Student: A tryptophan near the N-terminus stands out at this site on an archaeal transcriptional regulator.

The target is: MPWDEISYTVASKTRKSVVLKLTVPRTPTFLANNLKINLANISRALTELEEKGIVECLTPDQRVGKIYSLTKKGNEVISTIKTMEET

The starting nanobody is: EVQLVESGGGLVQPGGSLRLSCAASGSISRILGMAWYRQAPGKGRELVAGIISSGGTDYADSVKGRFTISRDNAKNTLYLQMNSLRPEDTAVYYCAFLAILRGADTPNTYWGQGTLVTVSS

In silico complex, binder last:
């Protein structure tokens, strides 16, 4: 259970919201528009989550339209968050 | 305000046992999870064991079979039973609660000040 990554994610509303939307691969622009959070904050959250190994960029060589998805650890984080909140 | 008070650390010989306690006080609305971390000199902090609100537990590979995490929800108290202690278990042990305070709408992680465990070689 990736405890450090779970607590890091839920401590920020932005990080938590981003992780929950990445069950399907998304661009930063999609996330900003869908969550109604400015792009700079979305980009910061993605960078933070990527450094923790929670998300990954599927298109690292693209300059425009980078696509992000959850890692295996990121999927474990989401599963645990849902279990924590049900009780 | 939340306060976490750790106790039970000390000096012990290899093969010995210690039981750590961490009691939470303050205006906690909900506890989502609790964990023990440790930090040895010159090393980063590492997770030792965690327990989530649904009862699920997890352990670092280095302590499986030797350490047991448990809790008393009525007392908001977290425990770590450490058996078969080894010199490499020497560290400052921290408890952490992932909790929502009364009046808050998001969880935060709250840390204790740490308790030193020394296993003499």
């Amino acid at each position: 259970m990736p405890w450090d990554e779970i607590s890091y994610t839920v401590a920020s509303k932005t990080r938590k919201s981003v992780v929950l939307k990445l069950t399907v691969p998304r661009t930063p622009t999609f996330l900003a528009n869908n969550l109604k959070i400015n792009l700079a904050n979305i980009s910061r959250a993605l960078t933070e989550l990527e450094e923790k190994g929670i998300v990954e960029c599927l298109t690292p060589d693209q300059r425009v339209g980078k696509i992000y998805s959850l890692t295996k650890k990121g999927n474990e984080v989401i599963s645990t968050i849902k279990t924590m909140e049900e009780t | 305000e939340v306060q976490l008070v750790e106790s039970g650390g000390g000096l012990v010989q290899p093969g010995g046992s210690l039981r750590l306690s961490c009691a939470a006080s303050g205006s906690i609305s909900r506890i989502l999870g609790m964990a023990w971390y440790r930090q040895a000199p010159g090393k980063g902090r590492e997770l030792v064991a965690g327990i989530i609100s649904s009862g699920g537990t997890d352990y670092a590979d280095s302590v499986k079979g030797r350490f047991t995490i448990s809790r008393d929800n009525a007392k908001n108290t977290l425990y770590l039973q450490m058996n078969s202690l080894r010199p490499e278990d020497t560290a400052v042990y921290y408890c952490a609660f992932l909790a929502i305070l009364r009046g808050a709408d998001t969880p935060n992680t709250y840390w204790g000040q740490g308790t030193l465990v020394t296993v003499s070689s």

How do they meet?

Tutor: The structures and outcomes here are computed predictions, plausible but unmeasured. Binder A35, Y37, L47 and I52 surround that tryptophan, target W3. The binder's CDR2 loop meets target M1 and M84, while CDR3 reaches target V10 and K13. Each step mutates the baseline, the best binder so far.

Student: Binder G50 in CDR2 has no stable contact, and P107 in CDR3 rests on target V10. How would binding shift with G50V+P107G?

Tutor: It is predicted to strengthen greatly, and both mutations enter the baseline. V50 sits against target M1 and W3, while G107 and target V10 share a backbone hydrogen bond. Valine may fill a gap, and glycine offers the backbone NH that proline lacks, but their contributions cannot be separated.

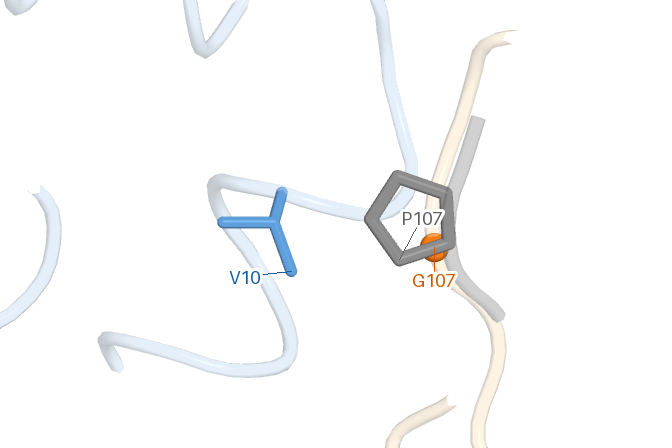
Binder P107G beside target V10, with the old side chain gray, the new orange and target residues blue. Here and below, any dashes link polar atoms that lie close in one sampled model; the text follows the consensus of the predictions, so the two can differ.

Student: Binder T106 in CDR3 touches target A11 and K13. Is T106V deleterious?

Tutor: No, it is modelled as neutral, so the baseline stands. Valine keeps only the K13 contact, while binder R30 and S53 gain hydrogen bonds to target T87. Threonine's hydroxyl seems dispensable.

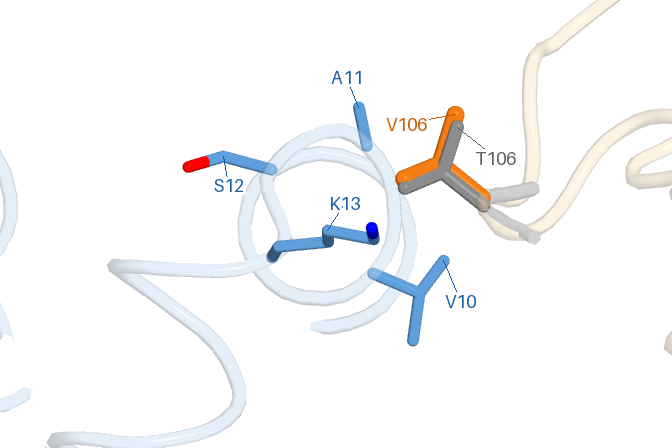
Binder T106V beside target V10, A11, S12 and K13.

Student: Binder T57 in CDR2 grazes target M1, and N108 in CDR3 grazes target A11. Good or bad for binding: T57S+N108K?

Tutor: Neither, by prediction, and the pair is dropped. S57 still grazes M1, K108 finds no lasting partner, and binder Y37 loses its hydrogen bond to target W3. Both mutated positions look peripheral.

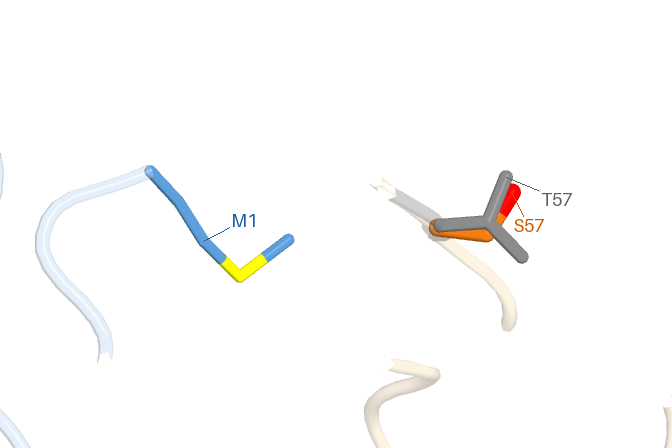
Binder T57S beside target M1.

Student: Binder G56 in CDR2 brushes target M1, and T106 meets target A11 and K13. Is G56K+T106V bad news?

Tutor: No, the prediction is good news, and both join the baseline. K56 lies against M1 and V106 keeps both contacts, though binder Y37 loses its hydrogen bond to target W3. Since T106V alone is neutral, lysine probably supplies the gain, its long hydrocarbon stem suiting methionine.

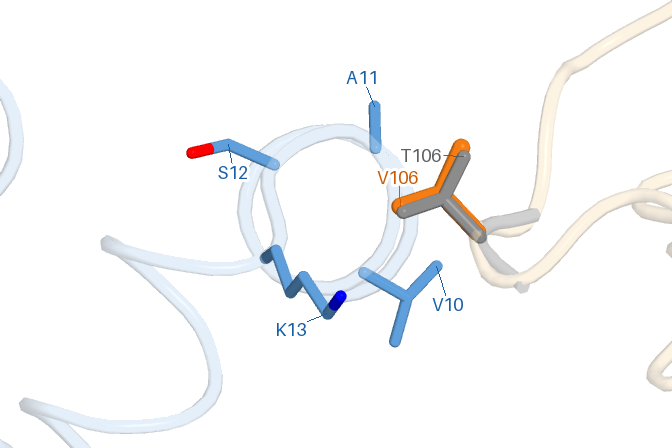
Binder T106V near target V10, A11, S12 and K13.

Student: Binder S54 in CDR2 skims target T83 and T87. Does S54P improve affinity?

Tutor: No, predicted affinity drops, so serine stays. Proline makes no consistent contact, and neighbouring binder S53 loses its hydrogen bond to the backbone of target M84. The rigid ring may distort the loop.

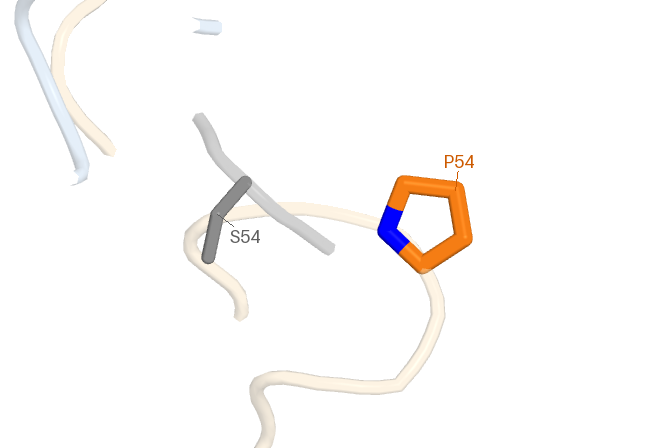
Binder S54P, with the old binder overlaid on the new pose and no target residue near enough to draw.

Student: Binder V50 touches target M1 and W3, and V106 touches target A11 and K13. How would binding shift with V50L+V106D?

Tutor: It is expected to weaken sharply, so both valines remain. L50 keeps its partners, but binder I52 loses W3, and D106 holds only A11. Leucine may crowd the tryptophan, and aspartate forms no salt bridge with K13. Either could be responsible.

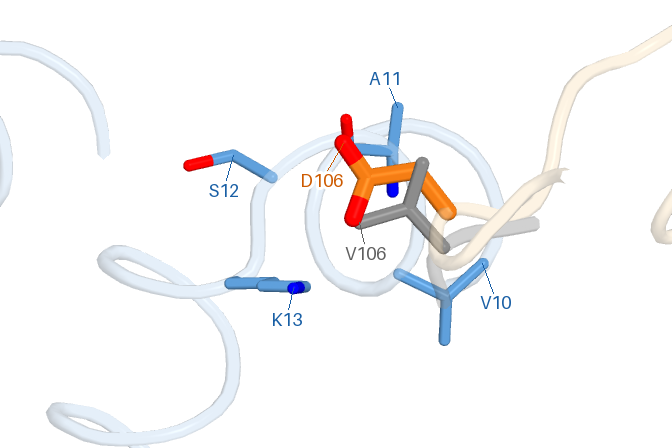
Binder V106D beside target V10, A11, S12 and K13.

Student: In CDR3, binder L98 meets target W3, S7 and V10, and D105 forms a salt bridge with target K13. Is L98F+D105T deleterious?

Tutor: Yes, severely in the model, and neither is kept. F98 retains those partners, but uncharged T105 only brushes K13. Binder A35 loses W3, and G107 its hydrogen bond to V10. Both the missing charge and the bulkier ring may contribute.

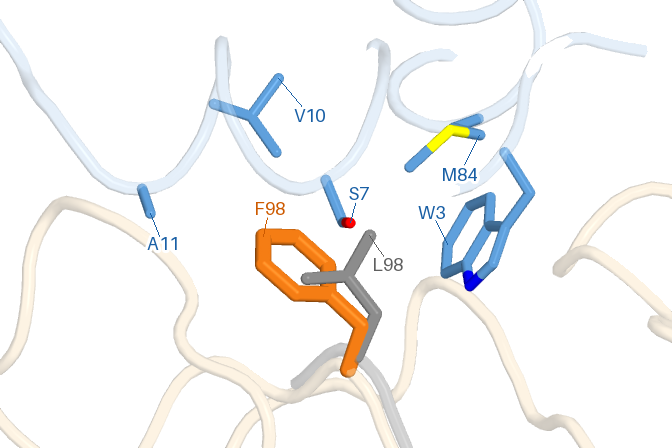
Binder L98F among target W3, S7, V10, A11 and M84.

Student: Binder V50 rests against target M1 and W3. Good or bad: V50I?

Tutor: Bad for predicted binding, so valine stays. Isoleucine touches both residues, but binder I52 loses W3, as it does alongside L50. Even an extra methyl group seems to crowd this spot.

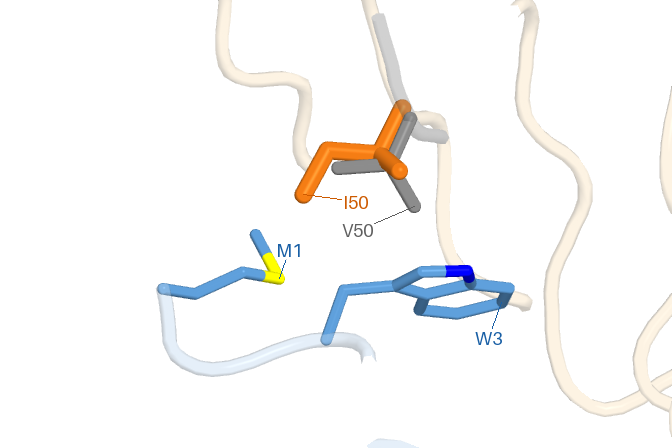
Binder V50I beside target M1 and W3.

Student: Binder L32 in CDR1 touches target M84, while D58 in CDR2 touches target M1 and hydrogen-bonds to its backbone. Is L32F+D58F bad news?

Tutor: Yes, the prediction is very bad news, and the baseline holds. Each ring keeps its neighbour, but phenylalanine cannot make aspartate's hydrogen bond. That loss is a plausible cause, as is added bulk at either position.

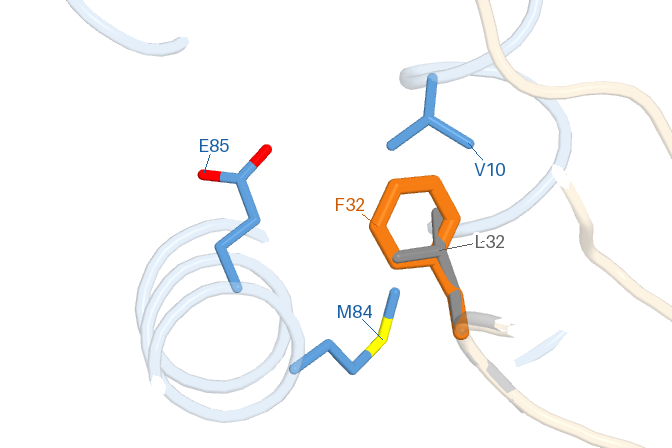
Binder L32F beside target V10, M84 and E85.

Student: Binder I52 in CDR2 nestles among target M1, W3, T80 and M84. Does I52E improve affinity?

Tutor: No, computed affinity plunges, so isoleucine stays. The variant cannot be placed reliably on the target. Burying a carboxylate among mostly nonpolar side chains is probably too costly.

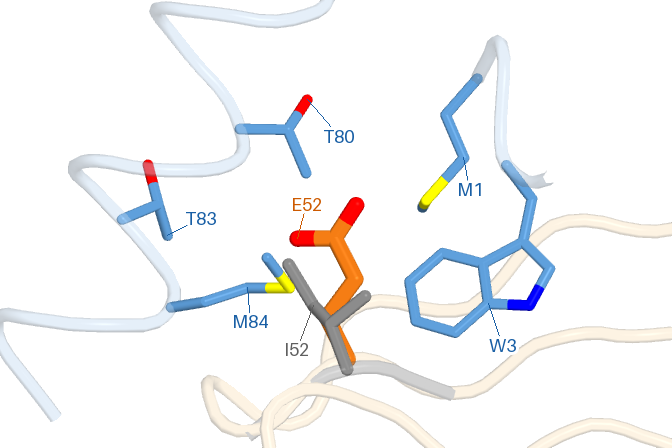
Binder I52E, overlaid on the earlier design's pose, among target M1, W3, T80, T83 and M84.

Student: Binder G33 in CDR1 hardly reaches target W3, and D105 pairs with target K13. How would binding shift with G33I+D105Q?

Tutor: It is predicted to weaken greatly, and both are discarded. No trustworthy complex emerges. Isoleucine may lack room beside W3, and glutamine removes the charge facing K13, but neither cause is isolated.

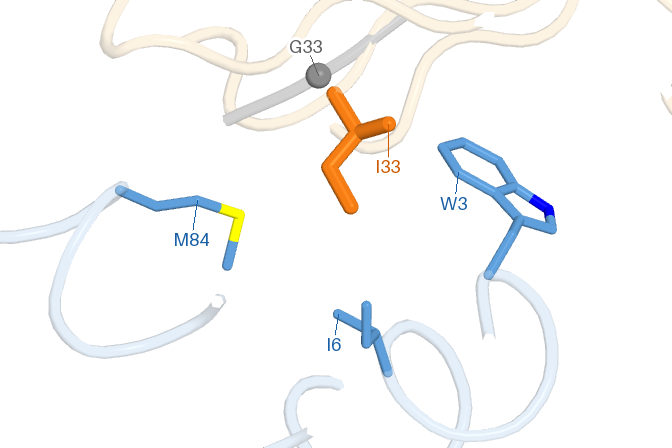
Binder G33I beside target W3, I6 and M84.

Student: Binder A35 in CDR1 touches target W3, and I52 touches target M1, W3, T80 and M84. Is A35V+I52V deleterious?

Tutor: Yes, strongly so by prediction, leaving the baseline unchanged. V35 still meets W3, while V52 loses only T80. Enlarging one side chain while shortening the other may spoil the fit around the tryptophan.

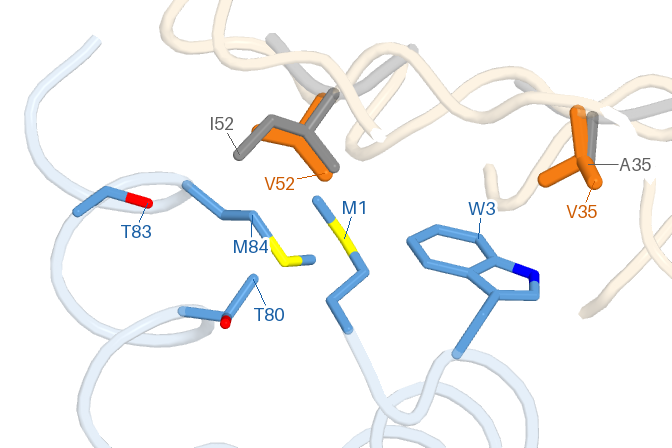
Binder A35V+I52V among target M1, W3, T80, T83 and M84.

Student: Binder N108 only skims target A11. Good or bad: N108L?

Tutor: Good for predicted binding, and it enters the baseline. Leucine also just skims A11, though binder V106 gains contact with target S12. The loop may settle differently, but the contacts do not really explain the gain.

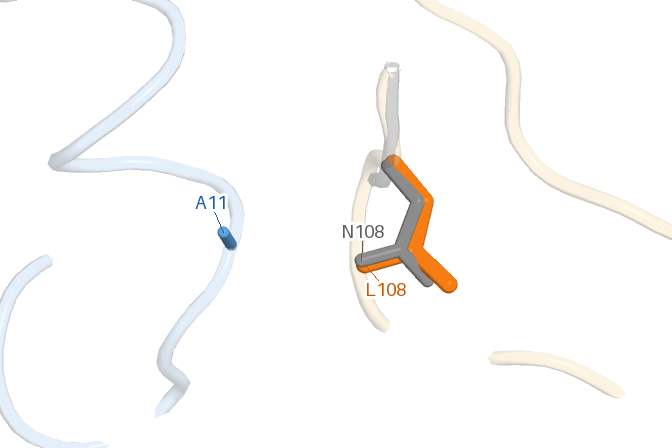
Binder N108L beside target A11.

Student: Binder L32 now only brushes target M84, while L98 meets target W3, S7 and V10. Is L32I+L98S bad news?

Tutor: Yes, very bad news in the model, so both leucines stay. The binder's placement becomes uncertain. Small, polar serine may leave W3 poorly covered, though L32I could share the blame.

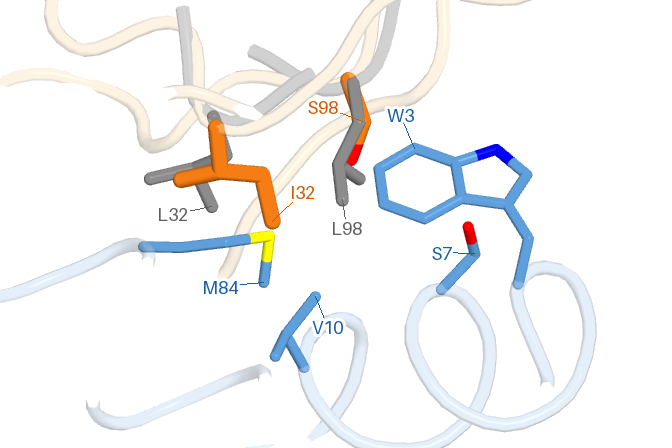
Binder L32I+L98S, overlaid on the earlier design's pose, near target W3, S7, V10 and M84.

Student: Binder V50 sits against target M1 and W3. Does V50K improve affinity?

Tutor: No, expected affinity falls steeply, and valine remains. No dependable arrangement is found. A long, charged side chain probably suits this snug, nonpolar space poorly.

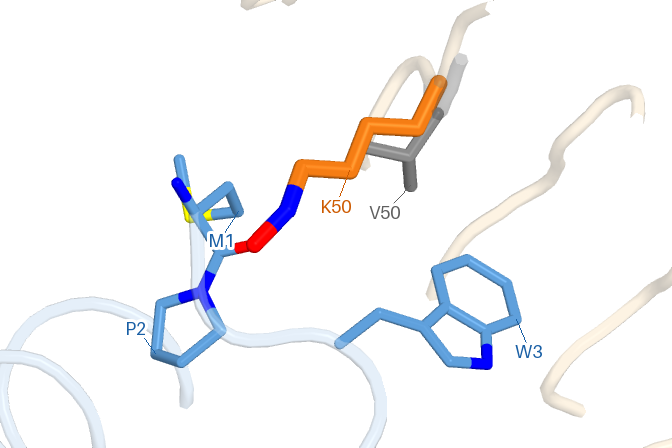
Binder V50K beside target M1, P2 and W3.

Student: Binder L98 contacts target W3, S7 and V10. How would binding shift with L98V?

Tutor: Predicted binding hardly shifts, so the baseline keeps leucine. Valine touches only W3, suggesting that nonpolar contact with the tryptophan is this position's main job.

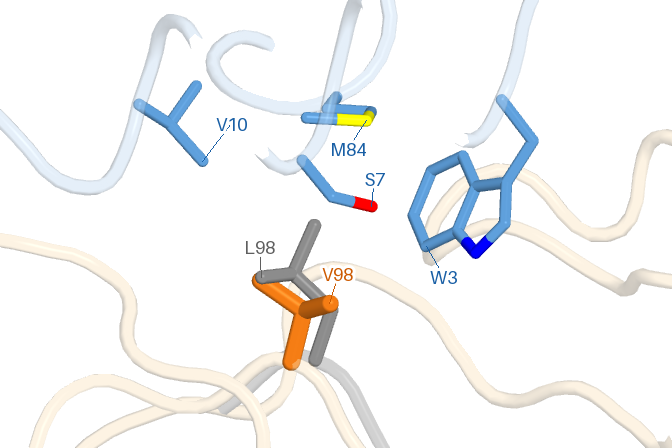
Binder L98V near target W3, S7, V10 and M84.

Student: Binder R30 in CDR1 hydrogen-bonds to the backbone of target M84, E85 and T87, and T57 grazes target M1. Is R30E+T57Y deleterious?

Tutor: Yes, it is computed to be deleterious, and is dropped. E30 loses those bonds and merely brushes M84, while Y57 still grazes M1. Glutamate cannot donate hydrogen bonds as arginine does and may repel the target's acidic end, though its effect is not isolated.

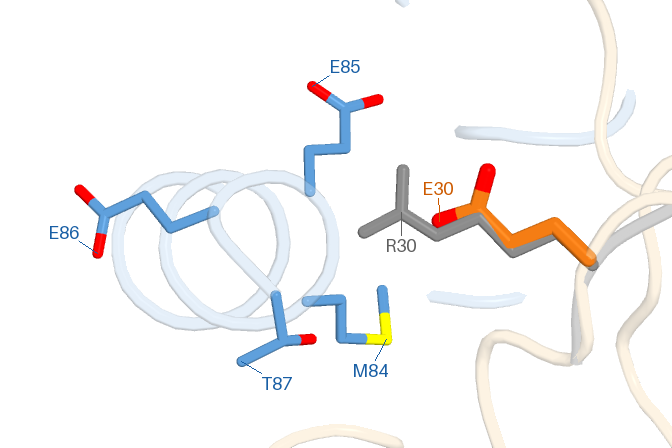
Binder R30E beside target M84, E85, E86 and T87.

Student: Binder L98 lies against target W3, S7 and V10. Good or bad: L98E?

Tutor: Very bad for modelled binding, so leucine stays. No convincing complex forms. Glutamate would probably shed water beside W3 and V10 without a positive partner to compensate.

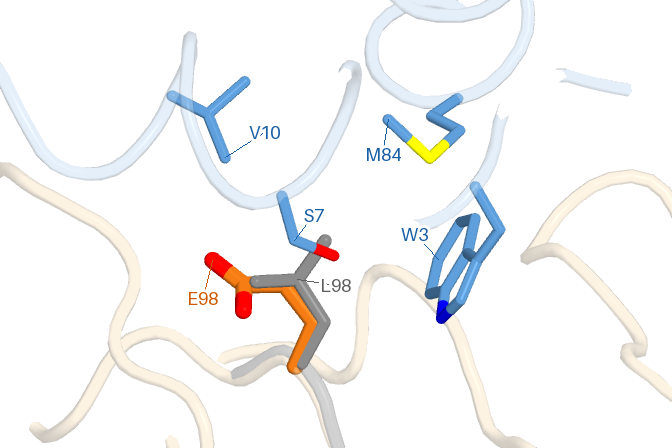
Binder L98E, overlaid on the earlier design's pose, near target W3, S7, V10 and M84.

Student: Binder K56 rests on target M1, and D105 pairs with target K13. Is K56W+D105E bad news?

Tutor: Yes, predicted binding suffers badly, and neither is kept. The geometry is too uncertain to show why. Tryptophan may be too bulky, or glutamate too long despite preserving the charge.

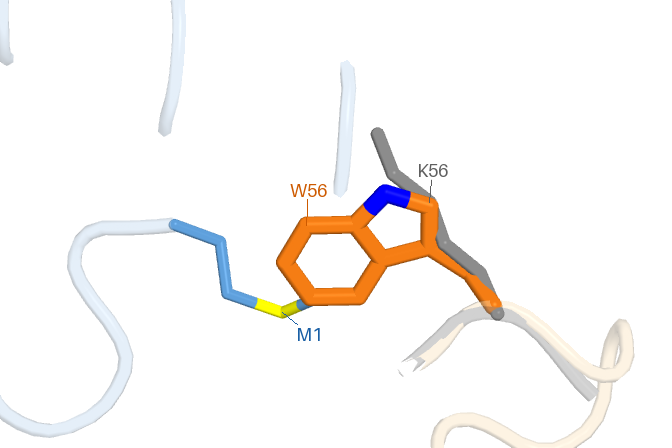
Binder K56W, overlaid on the earlier design's pose, beside target M1.

Student: Which design comes out best overall?

Tutor: The one carrying G50V+G56K+T106V+P107G+N108L, which has a confidently modelled interface and is predicted to bind far better than the start.

Its sequence is: EVQLVESGGGLVQPGGSLRLSCAASGSISRILGMAWYRQAPGKGRELVAVIISSGKTDYADSVKGRFTISRDNAKNTLYLQMNSLRPEDTAVYYCAFLAILRGADVGLTYWGQGTLVTVSS

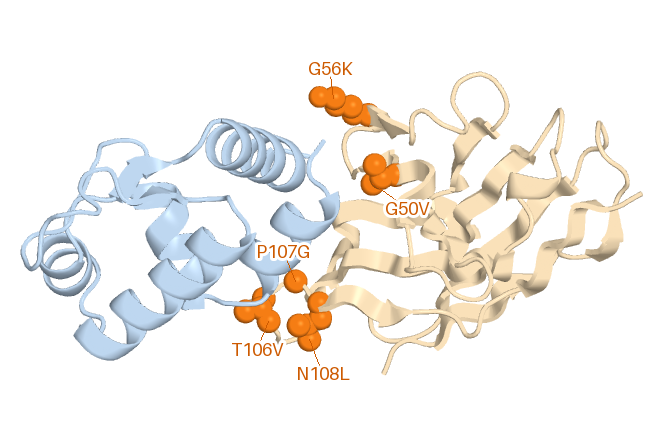
The final complex, with the target pale blue, the binder pale orange and side chains that differ from the start as orange spheres.

Student: What does this target want from a binder?

Tutor: The predictions favor closely fitted nonpolar side chains around target W3 and M1: valine at binder position 50, isoleucine at 52, and leucine or valine at 98, supported by A35, L47 and the stem of K56. They also favor leucine at 108, for unclear reasons.

Around that core, the favored design has polar anchors: binder R30 and S53 to the target's C-terminal backbone, Y37 to target D4, D58 to target M1, D105 to target K13, and the G107 backbone to target V10. No mutation isolates their individual worth.

The predictions argue against lysine or anything larger than valine at binder position 50, glutamate at 52 or 98, and proline at 54. Less certainly, they discourage extra bulk around target W3 and replacing binder R30, D58 or D105.